# Designing a minibinder for guanylate kinase

The target is guanylate kinase from Clostridium tyrobutyricum, an enzyme that phosphorylates GMP to GDP. The site lies near the end of its chain, where a strand and its flanking loops sit beside a helix.

Target sequence: MSKIICISGESGSGKTTIAELLEKRGYNYIESYTTRPMRFQDEEGHIFVNMDRYNKDKKSGNMVAETFFNGNYYWTLKEQYESGEKSVCVMDARGSDDLKQKELNCLCIFLKCDEKTRKNRMYLRKYGYKINNILDFEIENRIEHDRDEFKIVRCDYVVDSNRSIDEVFRCIKTIIGEF

Starting binder, 64 residues: MVEMTFEELDEIKKEYVKAYLKKTGEKIDPDKLSVFFRSIPNAIQYRIINHETGEVSEKILDLN

Co-folded model of the target and the binder:
Amino acid sequence: MSKIICISGESGSGKTTIAELLEKRGYNYIESYTTRPMRFQDEEGHIFVNMDRYNKDKKSGNMVAETFFNGNYYWTLKEQYESGEKSVCVMDARGSDDLKQKELNCLCIFLKCDEKTRKNRMYLRKYGYKINNILDFEIENRIEHDRDEFKIVRCDYVVDSNRSIDEVFRCIKTIIGEF
Amino acid sequence: MVEMTFEELDEIKKEYVKAYLKKTGEKIDPDKLSVFFRSIPNAIQYRIINHETGEVSEKILDLN
Repeated sequence: MSKIICISGESGSGKTTIAELLEKRGYNYIESYTTRPMRFQDEEGHIFVNMDRYNKDKKSGNMVAETFFNGNYYWTLKEQYESGEKSVCVMDARGSDDLKQKELNCLCIFLKCDEKTRKNRMYLRKYGYKINNILDFEIENRIEHDRDEFKIVRCDYVVDSNRSIDEVFRCIKTIIGEF
Repeated sequence: MVEMTFEELDEIKKEYVKAYLKKTGEKIDPDKLSVFFRSIPNAIQYRIINHETGEVSEKILDLN
């Protein structure tokens, strides 16, 4: 049975970076399917499909961690978790709950990070510099959205992610070494 | 379900710093500590990584 590491957290918490570090260490990165059109050719991060595929997968009964966001569907398939390979995925709260409800062999780790740190990371990623007096409407809206979405989180572990990525990853490795 | 505030995390770090100073005679910067935790029956198990020494310590906080 595949061991699944599910990394959850609010925007700017470092969850994608942690998942990528695990991928570099031999974890199979489970990519989600989406009906969102590619924004540019060869865009990575998702498996881009049309609504016909969504309807087919929905009828199959094999859908895992389905969500609807910004007019588009996102989902995974049970077969992606049954490869026999140790794997990592990035999830919101509802996705991690669905993994547990479907009795997948998963360990859910939530990265707890304050808003100041998350804003600085989002500004650094988008602009290459830390937050200043200039407001970014998309970042502010994302912070407000995450306050509502992440009020209640089911997880096996909580990690303080107000540390450097290397320090956070050391916590992750310690937790995973016991899995 | 595990719920712990950032204020509670700060108190855990402060307690570690006090205990470390008492045991070793050295003061450690609380910004060199990482905390992670999980729920267990009737308790919270938490661990502290001291990034200067590499030591990992564990405590169990009984819930009521």

The site's strand runs from target Y157 to D160, with K112 on another strand nearby, and its helix carries target E167, R170, C171, T174 and I175. Every structure and effect on binding here is a computer model's estimate, and none has been measured. Each step mutates the parent, meaning the best binder so far, and is judged against it.

## Step 1: S34A

Binder S34, on the first strand, only grazes target R163, E167 and C171. Is S34A likely to hurt the interaction?

Prediction: Yes, it likely hurts a great deal, and the parent stays. The model cannot place the variant reliably. Such light contacts do not explain the loss, though the serine hydroxyl may help support the local structure.

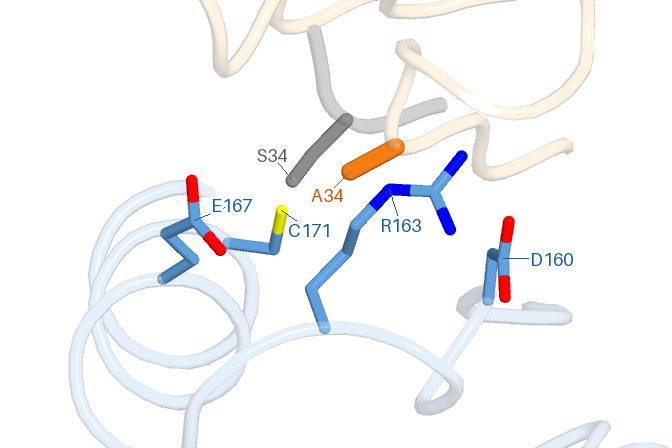
Binder S34A near target D160, R163, E167 and C171, with the old side chain gray, the new one orange and target residues blue. Only one of the repeated predictions is pictured each time, with dashes for its possible hydrogen bonds; the text goes by what most predictions agree on, which may be fewer bonds.

## Step 2: D31E/F36G/F37Y/I49Q

On the binder's first strand, F36 rests against target Y157, V159, C171, T174 and I175, while F37 lies on target V158 and pairs with its backbone. Binder I49, on the second strand, meets target R170 and C171, and loop residue D31 brushes target R163. Is this set favourable for binding?

Prediction: No, it is highly unfavourable and is discarded. No dependable binding arrangement emerges. Removing the F36 ring and making position 49 polar plausibly strips away hydrophobic contact, but the four effects cannot be separated.

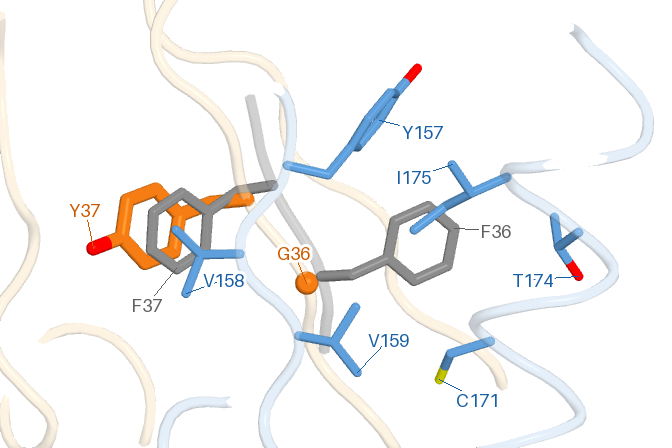
F36G and F37Y, with the variant laid onto the earlier pose, beside target Y157, V158, V159, C171, T174 and I175.

## Step 3: V35T

Binder V35, on the first strand, forms a backbone hydrogen bond with target D160. Would V35T outcompete the parent?

Prediction: No, plausibly it would lose, so valine stays. The variant's placement is uncertain. Threonine has a similar shape and the same backbone, which suggests that its hydroxyl is unwelcome here.

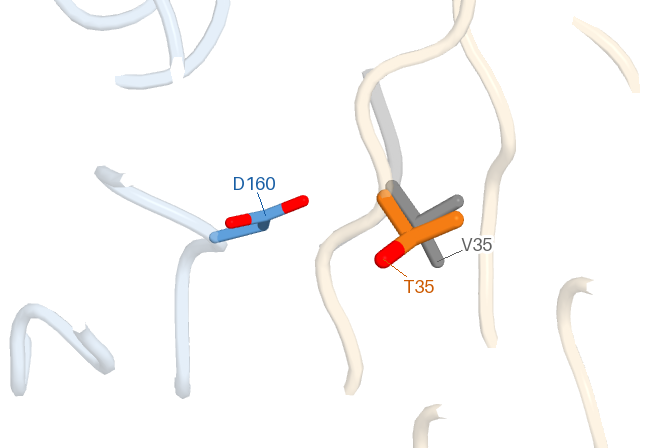
Binder V35T beside target D160.

## Step 4: H51N

Binder H51, in a loop, leans against E167 and R170 of the target helix. Does H51N sacrifice binding strength?

Prediction: No, modelled strength improves, and this becomes the parent. N51 keeps the contact with E167 and hydrogen-bonds to R170, with one bond involving backbone. Binder D31 also gains a hydrogen bond to target R163, while binder M1 leaves target I152. A compact amide probably suits this charged patch better than the ring.

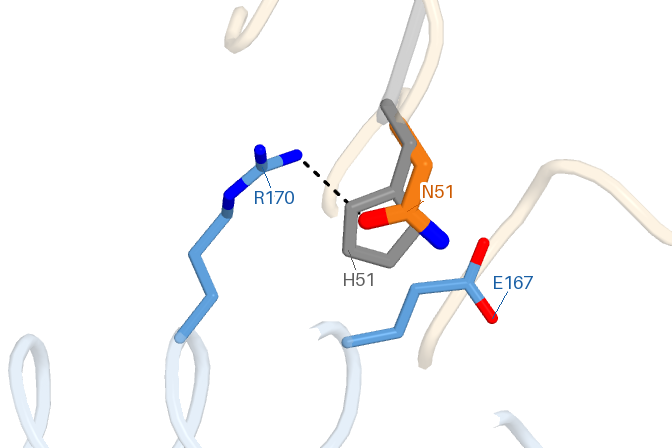
Binder H51N beside target E167 and R170.

## Step 5: F37W

Binder F37 lies against target V158 and pairs with its backbone. Can F37W be ordered without worry about losing binding?

Prediction: Yes, binding should improve greatly, and W37 is carried forward. It keeps both interactions and also reaches target K112, so the larger ring probably covers more nonpolar surface. Binder M1 moves from target R154 to V158, and binder D31 loses its new hydrogen bond.

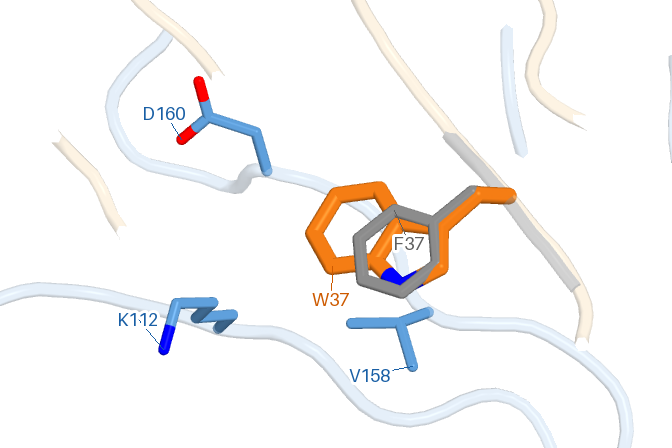
Binder F37W with target K112, V158 and D160.

## Step 6: L9I/F36Y/R38M/R47Q

Binder L9, on the first helix, touches target D160, and F36 sits between the target's strand and helix. Its strand neighbour R38 lies along target Y157, while binder R47, on the second strand, forms a salt bridge with target E178. Are these mutations likely to hurt the interaction?

Prediction: Yes, probably severely, and none is kept. I9, Y36 and M38 retain their partners, but Q47 has no lasting contact, and binder L33 loses its backbone hydrogen bond to target R163. These losses could matter, as could a hydroxyl in the largely nonpolar pocket around position 36.

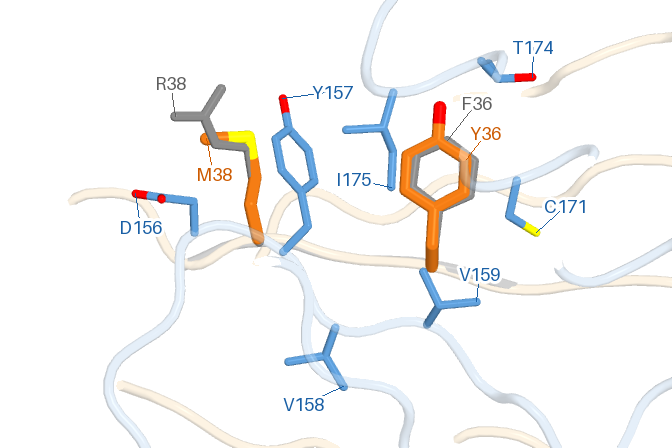
Binder F36Y and R38M near target D156 to V159, C171, T174 and I175.

## Step 7: D31V

Binder D31 sits in a loop, in only glancing contact with target R163 and E167. Is D31V a favourable change?

Prediction: No, it is unfavourable, and the parent stands. Valine skims the same residues, and binder M1 loses target V158. The direct contacts explain little, but a negative charge may be useful near R163.

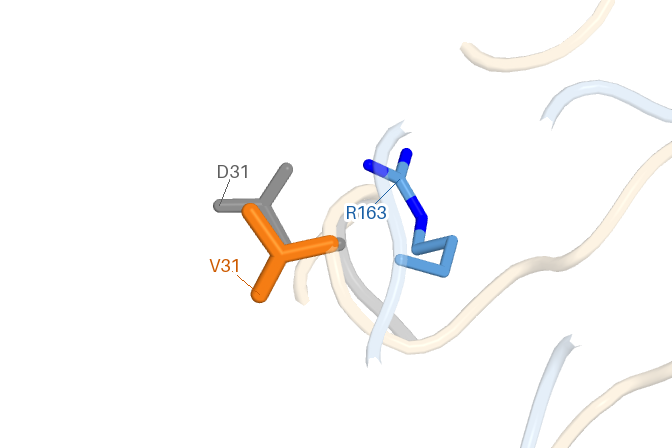
Binder D31V near target R163.

## Step 8: R38E

Binder R38 lies along target Y157 on the site's strand. Would R38E outcompete the parent?

Prediction: No, it would plausibly lose, so arginine remains. E38 still touches Y157, but binder L33 loses its hydrogen bond to target R163, and binder R47 its salt bridge to target E178. Reversing the charge near acidic target D156 may be the cause.

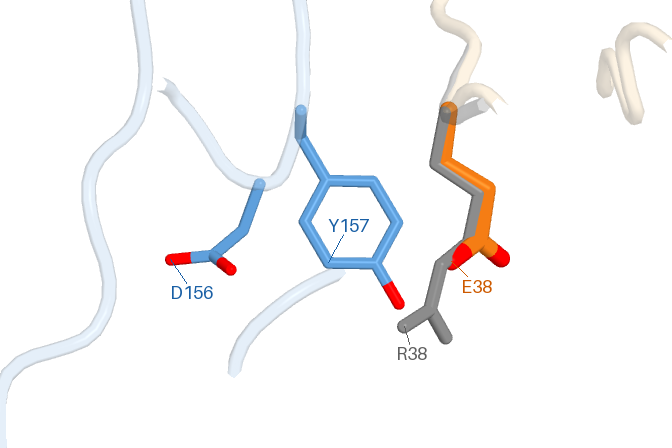
Binder R38E with target D156 and Y157.

## Step 9: F36S

The ring of binder F36 spans target Y157, V159, C171, T174 and I175. Does F36S sacrifice binding strength?

Prediction: Yes, much of the computed strength is lost, and F36 stays. Serine reaches only V159, presumably leaving the pocket mostly empty. Binder I49 also loses target R170, and binder E58 comes near the like-charged target E178.

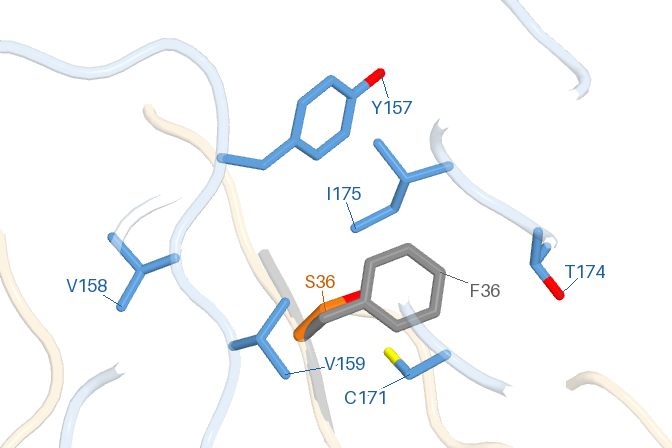
Binder F36S among target Y157, V158, V159, C171, T174 and I175.

## Step 10: M1F/M4F/F6Y/R47E

In the binder's opening loop, M1 touches target C155 and V158, and M4 grazes target K112. Binder F6, on the first helix, covers target K112, C113 and D114, and R47 pairs with target E178. Can this variant be ordered without risk to binding?

Prediction: No, binding likely drops sharply, and the parent is retained. The binder shifts: F1 finds a patch including target S96, K100 and C108, F4 bonds to the backbone of target V153, and Y6 hydrogen-bonds to target E10, C113 and K151. Meanwhile binder E3 and W37 lose target K112, L9 loses target D160, and E47 has no salt bridge. The new contacts apparently fail to make up for the old.

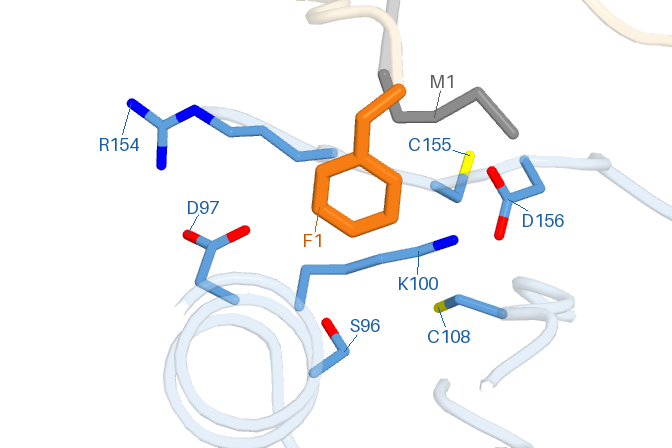
M1F, with the old binder laid onto the new pose, near target S96, D97, K100, C108 and R154 to D156.

## Step 11: E3D/E26K/W37F/R47F

Binder E3, in the opening loop, forms a salt bridge with target K112, while loop residue E26 has no regular partner. Binder W37 touches target K112 and V158, and R47 pairs with target E178. Is this combination likely to hurt the interaction?

Prediction: No, it should help, and all four mutations enter the parent. D3 keeps the salt bridge, K26 stays clear of the target, F37 retains only V158, and F47 just brushes target Y157. Binder M4 gains a backbone hydrogen bond to target K112, and binder L9 now rests against that lysine too. These gains may offset the smaller ring and the lost E178 bridge, but no single mutation can be credited.

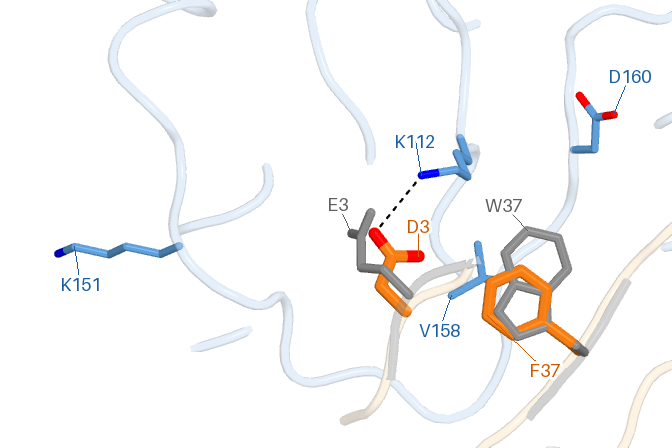
Binder W37F and E3D with target K112, K151, V158 and D160.

## Step 12: L9E/K13S/S34A/V35L

On the binder's first helix, L9 touches target K112 and D160, and K13 forms a salt bridge with D160, close to the like-charged target R163. Binder S34 grazes target R163, E167 and C171, and V35 pairs with the D160 backbone. Is this set favourable?

Prediction: No, it is strongly unfavourable and is dropped. The model finds no convincing placement. S34A was already damaging alone, and adding an acid near D160 while removing its lysine partner may compound the harm.

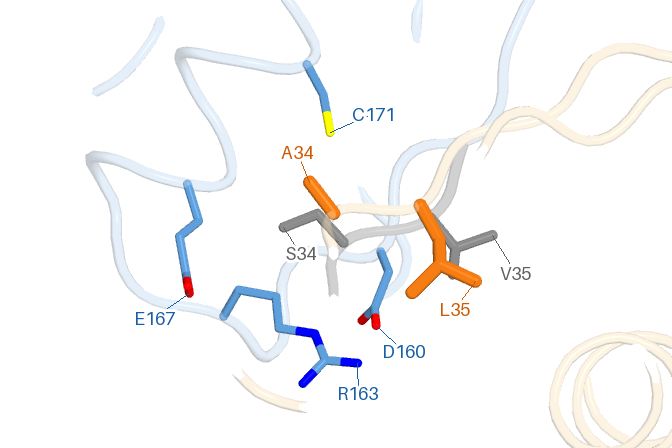
Binder V35L and S34A near target D160, R163, E167 and C171.

## Step 13: F36L

Binder F36 occupies the pocket lined by target Y157, V159, C171, T174 and I175. Would F36L outcompete the parent?

Prediction: No, it would plausibly lose by a wide margin, so the parent holds. Leucine misses T174, and binder D31 loses the salt bridge it makes with target R163 in the parent. Hydrophobic character alone seems insufficient in this pocket.

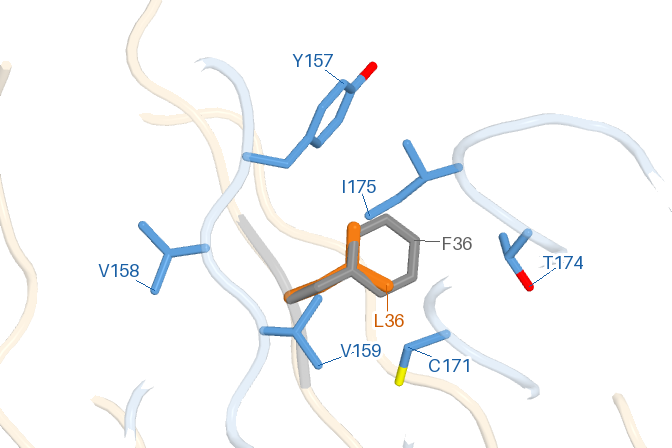
Binder F36L among target Y157, V158, V159, C171, T174 and I175.

## Step 14: D31E

Binder D31 reaches from its loop to form a salt bridge with target R163. Does D31E sacrifice binding strength?

Prediction: No, expected strength is about the same, and the parent is left unchanged. Glutamate keeps the bridge. Together with the valine result, this suggests that charge matters more here than length.

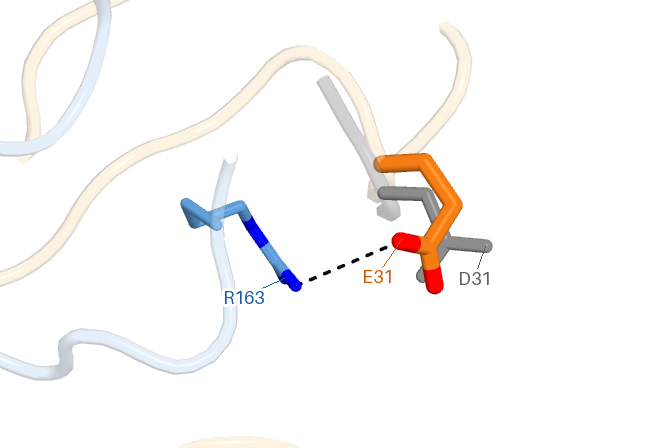
Binder D31E beside target R163.

## Step 15: K13M

Binder K13 pairs with target D160 but also lies near positively charged target R163. Can K13M be ordered without worry about binding?

Prediction: No, binding likely drops, and lysine stays. Methionine rests against target K112 and D160, and the binder shifts. Its first two residues gain contacts, but binder D3 and M4 lose their bonds to K112, and F6 leaves target C113. The D160 salt bridge probably helps position the helix, outweighing any repulsion from R163.

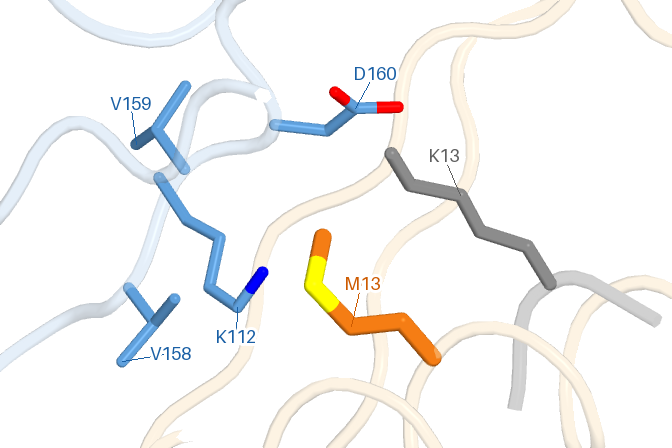
K13M, with the old binder laid onto the new pose, near target K112, V158, V159 and D160.

## Step 16: F36I

Binder F36 contacts Y157 and V159 on the target's strand and C171, T174 and I175 on its helix. Is F36I likely to hurt the interaction?

Prediction: Yes, it likely hurts badly, and it is not kept. Isoleucine touches the same residues, so the pocket contacts alone do not explain the loss. A branched chain may fit less snugly than a flat ring. Elsewhere, binder D3 and L9 lose target K112.

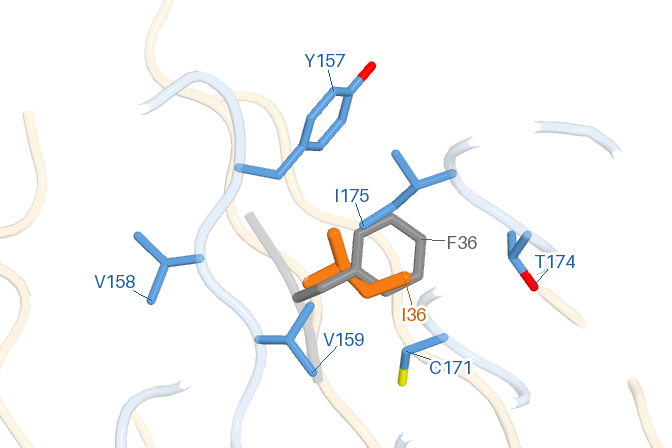
Binder F36I among target Y157, V158, V159, C171, T174 and I175.

## Step 17: D10S

Binder D10, on the first helix, makes no lasting contact with the target. Is D10S a favourable change?

Prediction: It is roughly neutral, and the parent carries on. Serine also stays clear of the target, which probably explains the tolerance. A backbone hydrogen bond to target R163 passes from binder L33 to D31.

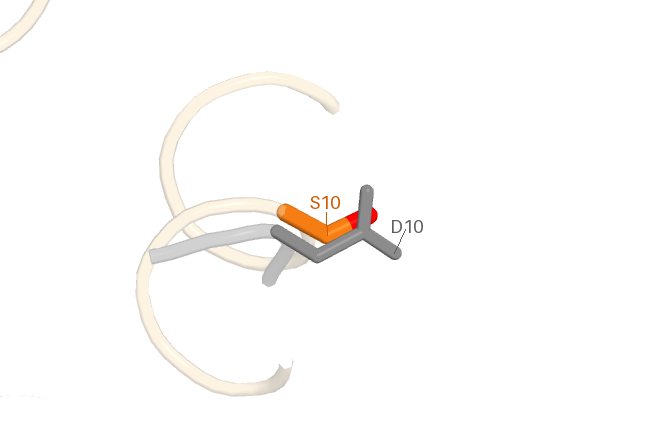
Binder D10S, with no target residue close enough to be drawn.

## Step 18: F6I/L9M/K13R/F37L

Binder F6 covers target K112, C113 and D114, L9 touches target K112 and D160, and K13 pairs with D160. Binder F37 lies against target V158. Would this variant outcompete the parent?

Prediction: No, it would plausibly lose heavily, and the parent stays. I6 trades C113 and D114 for target D160 and N162, M9 trades K112 for V158, and L37 keeps its partner. R13 retains the salt bridge but presses against target R163, while binder D10 nears target D160. These like-charge encounters and the loss of two aromatic rings may all contribute.

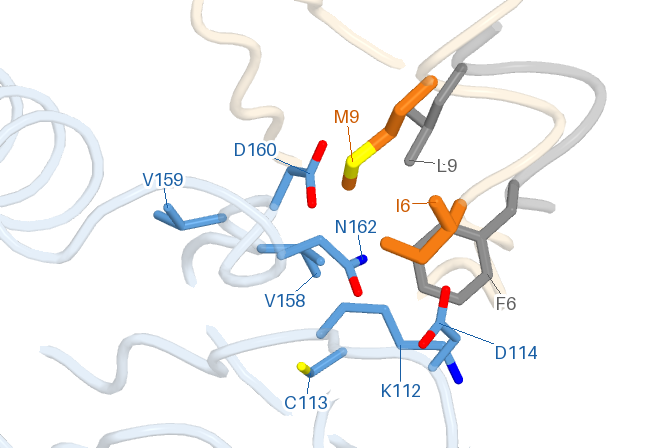
Binder F6I and L9M near target K112 to D114, V158 to D160 and N162.

## What this target wants

The best design comes from step 11 and carries E3D/E26K/R47F/H51N, with position 37 back to phenylalanine. Its interface is modelled with confidence, and it is predicted to bind far better than the start.

Final binder: MVDMTFEELDEIKKEYVKAYLKKTGKKIDPDKLSVFFRSIPNAIQYFIINNETGEVSEKILDLN

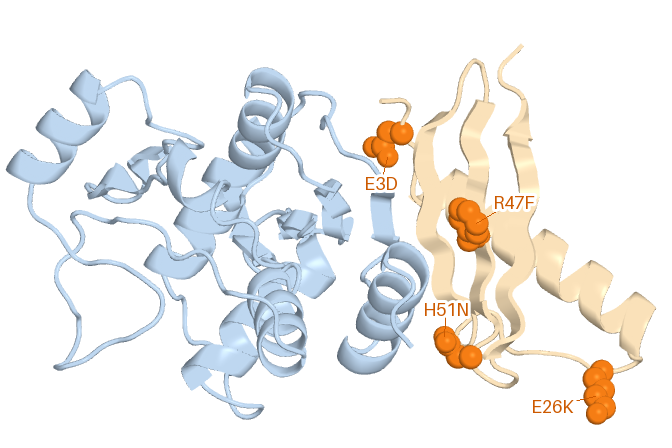
The whole final complex, with the target pale blue, the binder pale orange and side chains that differ from the start as orange spheres.

The predictions favor a binder strand that pairs with the backbone of target V158 and D160 through positions 37 and 35. Binder F36 appears to be the anchor between the target's strand and helix, since serine, leucine and isoleucine each fare far worse there. Position 37 suits an aromatic ring: tryptophan wins as a single mutation, though the best design has phenylalanine. Binder F6, L9 and I49 supply further nonpolar contact, but are only changed in groups.

Around this core, the predictions favor matched polar partners: an acid at binder position 3 for target K112, lysine at 13 for target D160, either acid at 31 for target R163, and asparagine at 51 for target R170. Binder position 10 tolerates serine, and the salt bridge from position 47 appears dispensable.

The changes predicted to cost binding, and so to avoid, include shrinking binder F36, putting an acid at 38, removing the charge at 13 or 31, and the seemingly mild S34A and V35T.